Biochemist: What surface does this 68-residue minibinder cover on its target, a DUF2489 domain-containing protein from Micrococcaceae?

The target sequence is: MRRLSDVELEIIENGEDDWVLFAHVMGIVADSSRTTLSEPEVLEIASSVCLDLCESGFAKLGRYTDKEAFVAWPESGAELRRRLRNEIDHPPRGIDRELNLMRIMVDILPEGLRAWKQEP

The starting binder is: MVAEIIELIEHLAENKKNPKKLKEYFHFIIEYLINHPESDEELEEILEALEEADPEAAEELRRRLRER

A model of the two together, with the target as the first chain:
């Protein structure tokens, strides 16, 4: 049985209707901390939270295309972790790091929505 | 970079279903722009796209730029 953290619950709530920007997840993480976190700390926590949601079958990571509002990356497990790290560290040409974080998306799956609604 | 920001604005406007959350994401873009200096010409292009998507967000960006 997997228990959802306060951060995870807030991500799922924000993703109830459609996807959540990774930059928004970072904001949720930063706002949840009693202490001021550095950007690398926020990034690491946000990455870990999103990967944990994906491992639980509650979310998918991905990006939009010209034709689709959201396309999930096909990787899972360790491959997904590596994919996310690579996407964060190597923005496409002409896109800085911060703008790139607004282009990575978290789509909440039905099982995540059910888990959110069942939390005591 | 101007083209990528405009594409993001247009993508959000076309595809984000919840209007309250759409406005929140336009504010993420506004905050990015305030903290990343662009030329006046580049900002005007972005403002035109934002005005088309959400006139209130465009007015907020104009206000924030005036105050910096």
């Amino acid at each position: 049985m997997r228990r959802l953290s306060d951060v995870e619950l807030e991500i799922i709530e924000n993703g109830e209707d459609d996807w959540v920007l990774f930059a928004h997840v970072m904001g949720i993480v930063a706002d949840s901390s009693r202490t001021t976190l550095s950007e690398p700390e926020v990034l690491e926590i946000a990455s870990s939270v999103c990967l944990d949601l994906c491992e639980s079958g509650f979310a998918k990571l991905g990006r939009y295309t010209d034709k689709e509002a959201f396309v999930a990356w096909p990787e899972s497990g360790a491959e997904l972790r590596r994919r996310l790290r690579n996407e964060i560290d190597h923005p496409p040409r002409g896109i800085d790091r911060e703008l790139n974080l607004m282009r990575i998306m978290v789509d909440i799956l039905p099982e995540g929505l059910r888990a959110w609604k069942q939390e005591p | 970079m101007v083209a990528e920001i405009i594409e993001l604005i247009e993508h959000l406007a076309e595809n984000k279903k919840n209007p309250k959350k759409l406005k929140e994401y336009f504010h993420f873009i506004i905050e990015y722009l305030i903290n990343h200096p662009e030329s006046d010409e580049e900002l005007e292009e972005i403002l035109e796209a934002l005005e088309e998507a959400d006139p209130e967000a465009a007015e907020e960006l104009r206000r924030r730029l005036r105050e910096r």

Structural biologist: It covers a patch where the target's hydrophobic W19, L21, I95, L99 and M102 lie among the acidic D17, D18, D96 and E98, along with H24, Y64, A69 and R103. The binder meets it mainly with helix 1, helix 2 and the loop between them. All structures and outcomes here are computed predictions, and none is an experimental measurement.

Biochemist: What happens with E4P and I5V, in the binder's helix 1?

Structural biologist: The pair is computed to be favorable and becomes the template, the design that further edits build on. Proline still rests on the target's I95 but gives up the salt bridge to R103, while valine keeps isoleucine's contact with target L99. Binder M1 leaves that leucine. These contacts don't readily explain the gain.

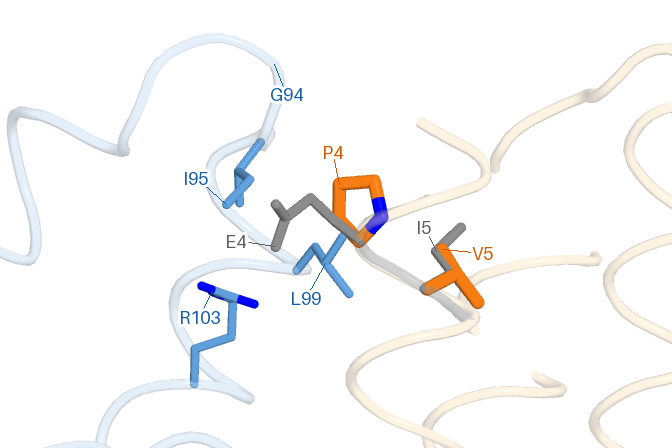
E4P and I5V beside target I95, L99 and R103, with old side chains gray, new ones orange and target residues blue. Each close-up shows one of several predicted models, with close polar atoms joined by dashes; a bond that most other predictions lack is treated as absent in the text.

Biochemist: And L8I in helix 1 with Y32D in helix 2?

Structural biologist: That variant is predicted to diminish binding. Y32 hydrogen-bonds to the target's D96 and lies against E98, L99 and M102. Aspartate keeps only the L99 packing and brings negative charge near D96 and E98, a likely source of repulsion. Position 8 also trades target Y64 for R103, so either edit could contribute.

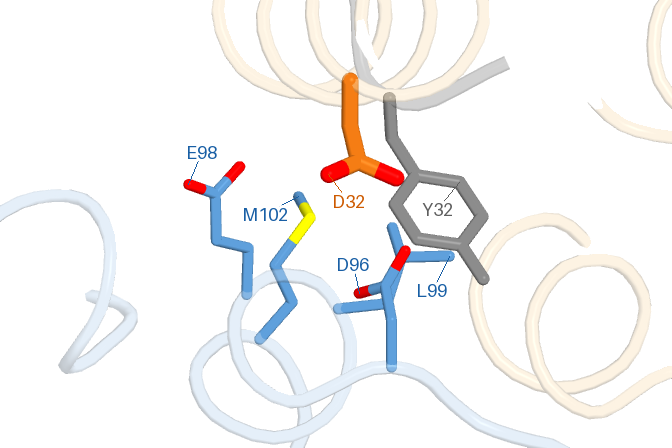
Y32D with target D96, E98, L99 and M102.

Biochemist: How about P4T with Y25L?

Structural biologist: It is computed to be strongly unfavorable. Threonine adds contacts with the target's L99 and R103. On helix 2, however, Y25 packs against target L21 and H24, hydrogen-bonding to H24 and to the L21 backbone. Leucine retains only the L21 packing, and I suspect that loss outweighs anything threonine offers.

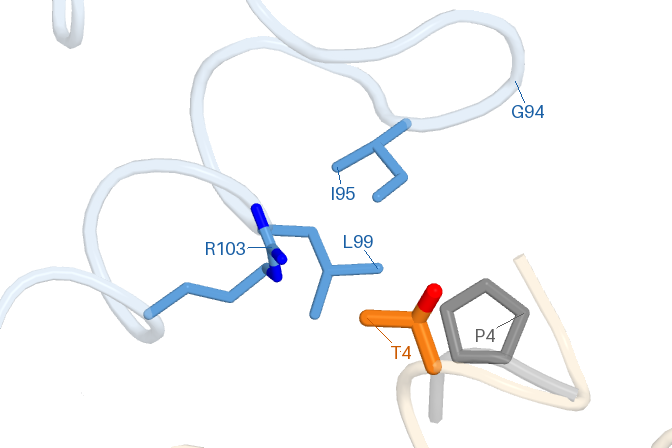
P4T near target I95, L99 and R103.

Biochemist: What if the ring stays, with Y25F alongside H36Y?

Structural biologist: This is predicted to diminish binding sharply. Phenylalanine still meets the target's L21, but it has no hydroxyl for hydrogen bonding and loses H24. Binder L12 and K16 also come off target W19. In the loop after helix 2, Y36 leans on target E98 as histidine does, making position 25 the likelier cause.

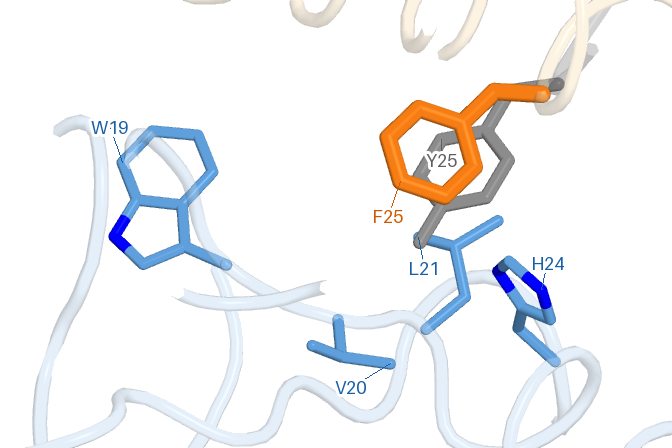
Y25F with target W19, L21 and H24.

Biochemist: What does Y25L do when paired with I29W?

Structural biologist: The combination is computed to be highly unfavorable. The binder can't be placed reliably on the target, so there are no new contacts to interpret. In the template, I29 on helix 2 only grazes the target's M102. Tryptophan may be too bulky there, but Y25 disappears at the same time.

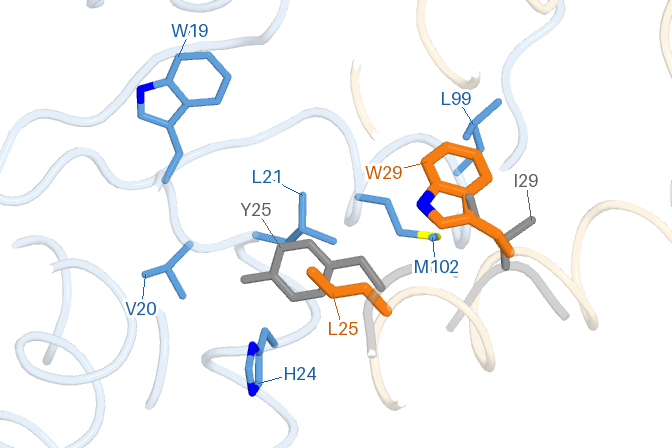
Y25L and I29W with target L21, H24, L99 and M102.

Biochemist: Back on helix 1, what about E7D and N15G?

Structural biologist: They are predicted to diminish binding greatly. E7 forms a salt bridge with the target's R103. The shorter aspartate loses it and stays near the acidic target D66, though its backbone bonds to Y64. Glycine removes N15's contact with target A69, and binder H11 lets go of that alanine too. Both new residues also tend to form helices less readily, which may add to the cost.

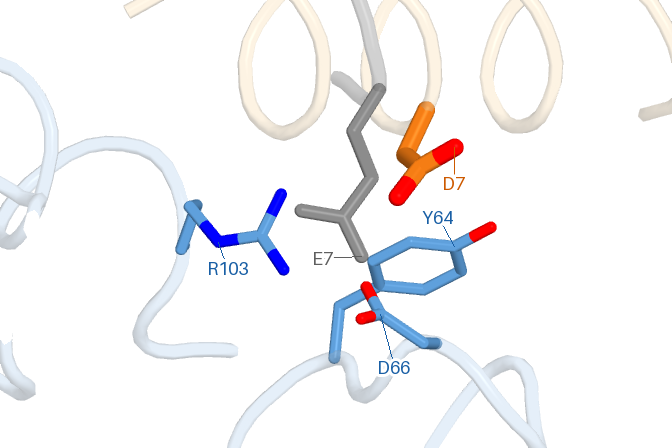
E7D among target Y64, D66 and R103.

Biochemist: And the neighboring helix 2 edits E24Q and Y25N?

Structural biologist: That variant is computed to be very unfavorable. E24 and Y25 each hydrogen-bond to the target's H24, and neither replacement does. Glutamine merely brushes target N14, while asparagine keeps contact with L21. Asparagine is polar, but probably too short to reach tyrosine's hydrogen-bonding partners.

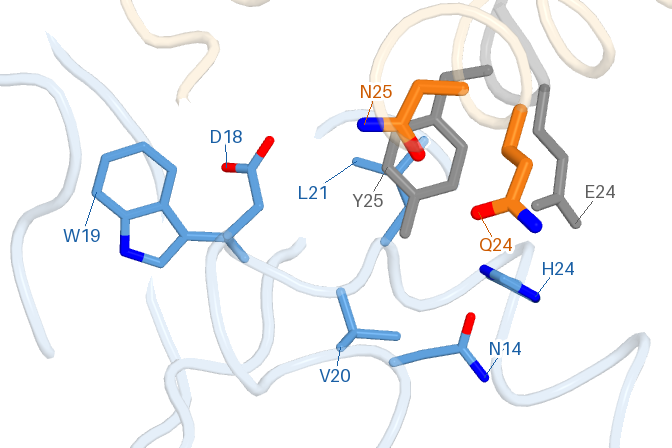
E24Q and Y25N with target N14, L21 and H24.

Biochemist: How does E7G with I29Y fare?

Structural biologist: It is predicted to diminish binding severely, and no dependable bound arrangement emerges. Glycine cannot supply E7's salt bridge to the target's R103 or its side-chain packing against Y64, and tyrosine puts another large ring at position 29. Either could matter, but there are no contacts to decide between them.

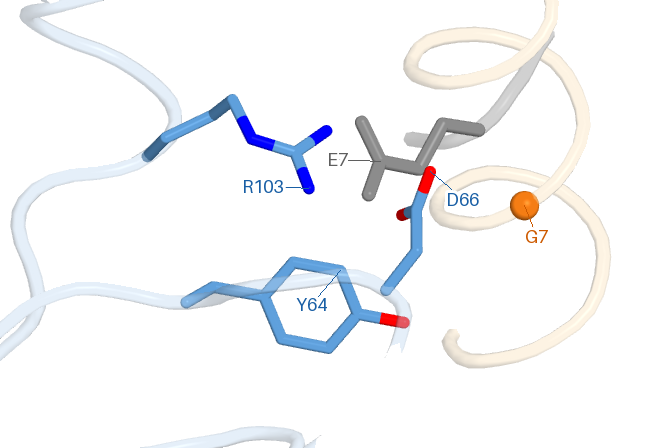
E7G with target Y64, D66 and R103.

Biochemist: What about K16M, in the loop between the helices, with N35K on helix 2?

Structural biologist: This variant is predicted to boost binding greatly and becomes the template, with P4 and V5 carried along. Methionine stays against the target's D18 and W19, giving up lysine's salt bridge to D18 and hydrogen bond to the W19 backbone. Nearby, binder N15 gains contact with target W19, and the backbone of binder N18 bonds to target D18. N35 has no stable partner, whereas K35 forms a salt bridge with target E98. A nonpolar neighbor for tryptophan and a new charge pair could both help, and their shares aren't separated.

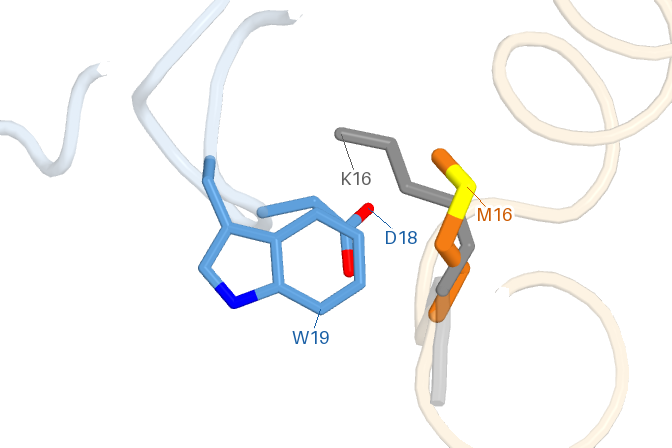
K16M beside target D18 and W19.

Biochemist: On that template, what do K20D and E24M do?

Structural biologist: They are computed to be roughly neutral, so the template stays. Position 20 on helix 2 makes no lasting contact with either charge. Methionine settles against the target's H24, which E24 only skims in this template, but the added contact brings no evident net benefit.

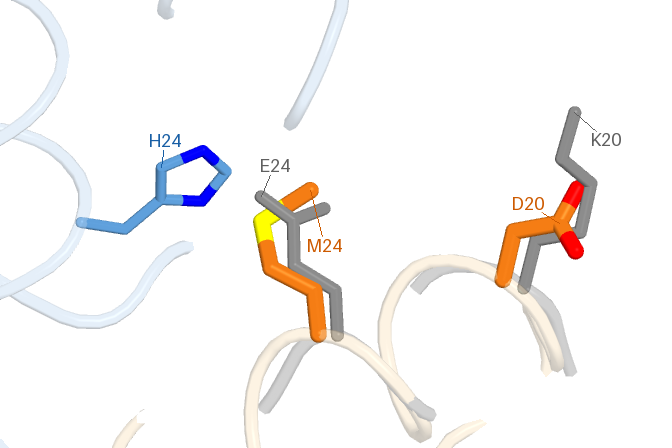
K20D and E24M with target H24.

Biochemist: Suppose P4E and M16K restore those starting residues?

Structural biologist: The reversal is computed to be strongly unfavorable. E4 regains its salt bridge to the target's R103, and K16 its bridge to D18. Yet binder N15 leaves target W19, and binder N18 loses its backbone bond to target D18. K35 is still present, which suggests that P4, M16 or both are worth more than those salt bridges.

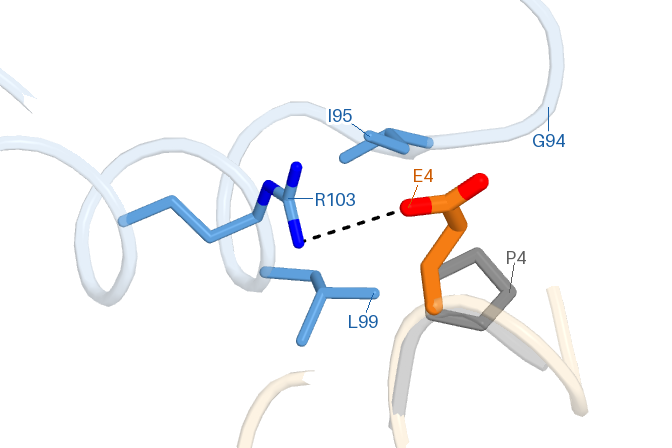
P4E near target I95, L99 and R103.

Biochemist: What comes of E7M with Y32F?

Structural biologist: The pair is predicted to diminish binding. Methionine forfeits the salt bridge to the target's R103 and scarcely reaches Y64 and D66. Phenylalanine preserves tyrosine's packing against target D96, E98, L99 and M102, but cannot hydrogen-bond to D96. Each edit removes a polar interaction, so the cost may be shared.

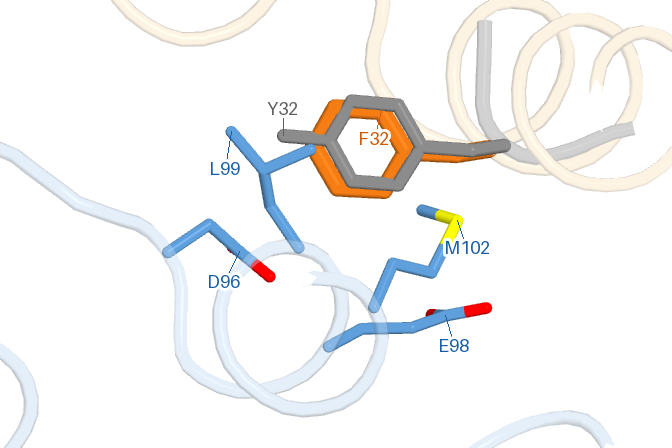
Y32F against target D96, E98, L99 and M102.

Biochemist: And L8Q together with H36N?

Structural biologist: Predicted binding is essentially unchanged, and neither edit is kept. L8 makes only glancing contacts in this template, while glutamine hydrogen-bonds to the target's Y64 and the M102 backbone. N36 replaces packing against target E98 with a hydrogen bond. Losses elsewhere may offset these gains, including binder V5 against target L99 and binder H11 against target A69.

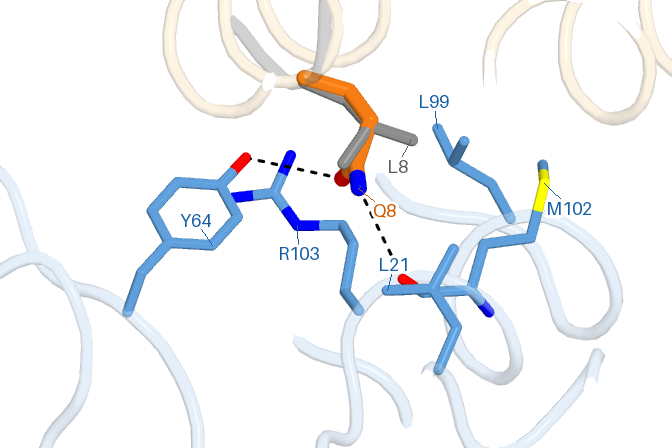
L8Q among target Y64, L99, M102 and R103.

Biochemist: What is the effect of H11V and M16E?

Structural biologist: They are computed to be highly unfavorable. H11, on helix 1, nestles among the target's W19, Y64 and A69 and hydrogen-bonds to the A69 backbone. Valine keeps only Y64. Glutamate at 16 loses methionine's packing and sets a negative charge beside target D18. Lost packing and repulsion are both plausible causes.

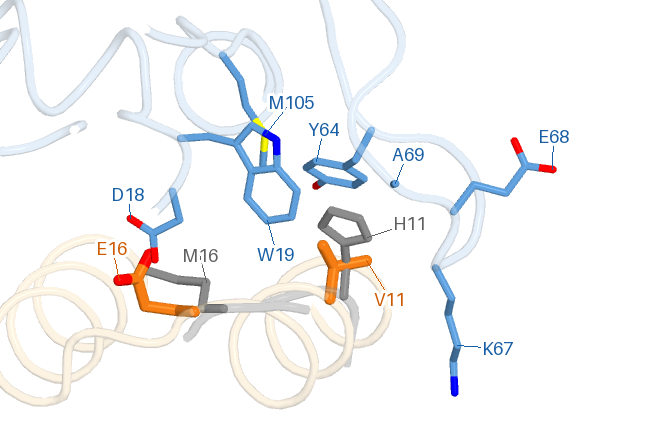
H11V and M16E with target D18, W19, Y64 and A69.

Biochemist: How about the loop edit K17L with Y25F?

Structural biologist: That is predicted to diminish binding substantially. Position 17 bonds to the target's D18 through its backbone, which leucine still does. Phenylalanine here packs against both target L21 and H24, but without tyrosine's hydrogen bonds, and binder H11 and L12 slip off target W19. That points toward the hydroxyl, although Y25F never appears alone.

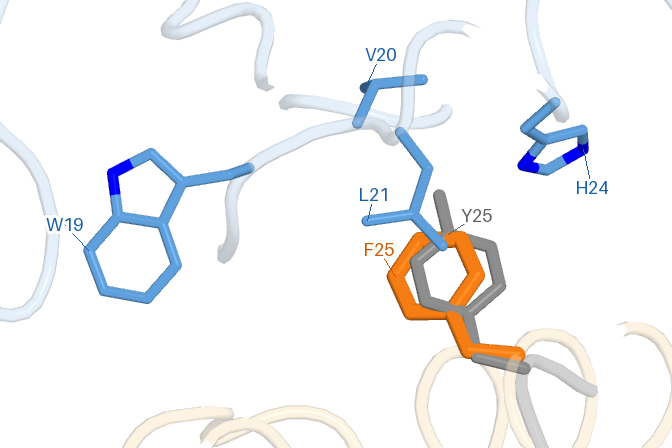
Y25F beside target W19, V20, L21 and H24.

Biochemist: And M16H combined with Y25M?

Structural biologist: The variant is computed to be very unfavorable. Histidine touches the target's D18 but loses W19. Methionine at 25 holds on to target L21 while giving up H24 and the hydrogen bonding. Binder H11 and L12 again lose target W19, so the disturbance seems to spread beyond the edited positions.

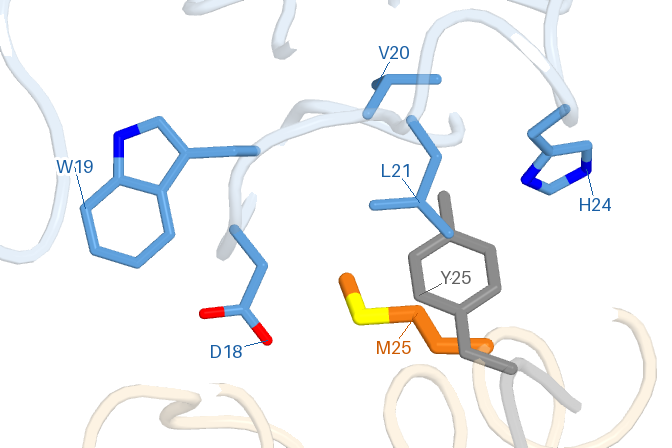
Y25M with target W19, L21 and H24.

Biochemist: Which design comes out best overall?

Structural biologist: The template carrying E4P, I5V, K16M and N35K. Together these edits are predicted to boost binding greatly over the start, and the interface is modelled with confidence.

Its sequence is: MVAPVIELIEHLAENMKNPKKLKEYFHFIIEYLIKHPESDEELEEILEALEEADPEAAEELRRRLRER

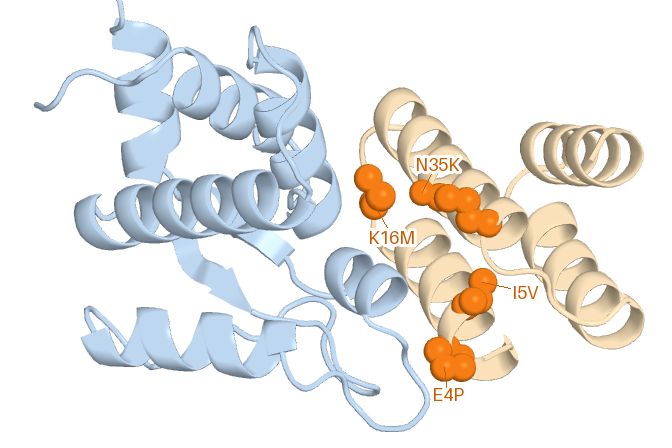
The whole final complex, with the target pale blue, the binder pale orange and the side chains changed by E4P, I5V, K16M and N35K as orange spheres.

Biochemist: So what does this target want from a binder?

Structural biologist: The predictions favor rings that both pack and hydrogen-bond: binder Y25 at target L21 and H24, binder Y32 at target D96, L99 and M102, and binder H11 at target W19, Y64 and A69. Because the edits come in pairs, individual preferences are inferences. The case for Y25 is strongest, since every variant replacing it fares far worse.

Around those anchors, they favor methionine at 16 against target W19, lysine at 35 facing target E98, and glutamate at 7 reaching target R103. Compact P4 and V5 suit the target's I95 and L99, and N15 sits against its W19 and A69. Binder positions 20, 24, 8 and 36 appear more tolerant.

The predictions argue against acidic residues at 16 or 32, which face the target's own acids, and against shortening E7, putting glycine at 15 or removing either anchoring tyrosine's hydroxyl. Large rings at 29 are also suspect. An added salt bridge or contact is no guarantee of better predicted binding, especially when packing around the target's W19 is lost with it.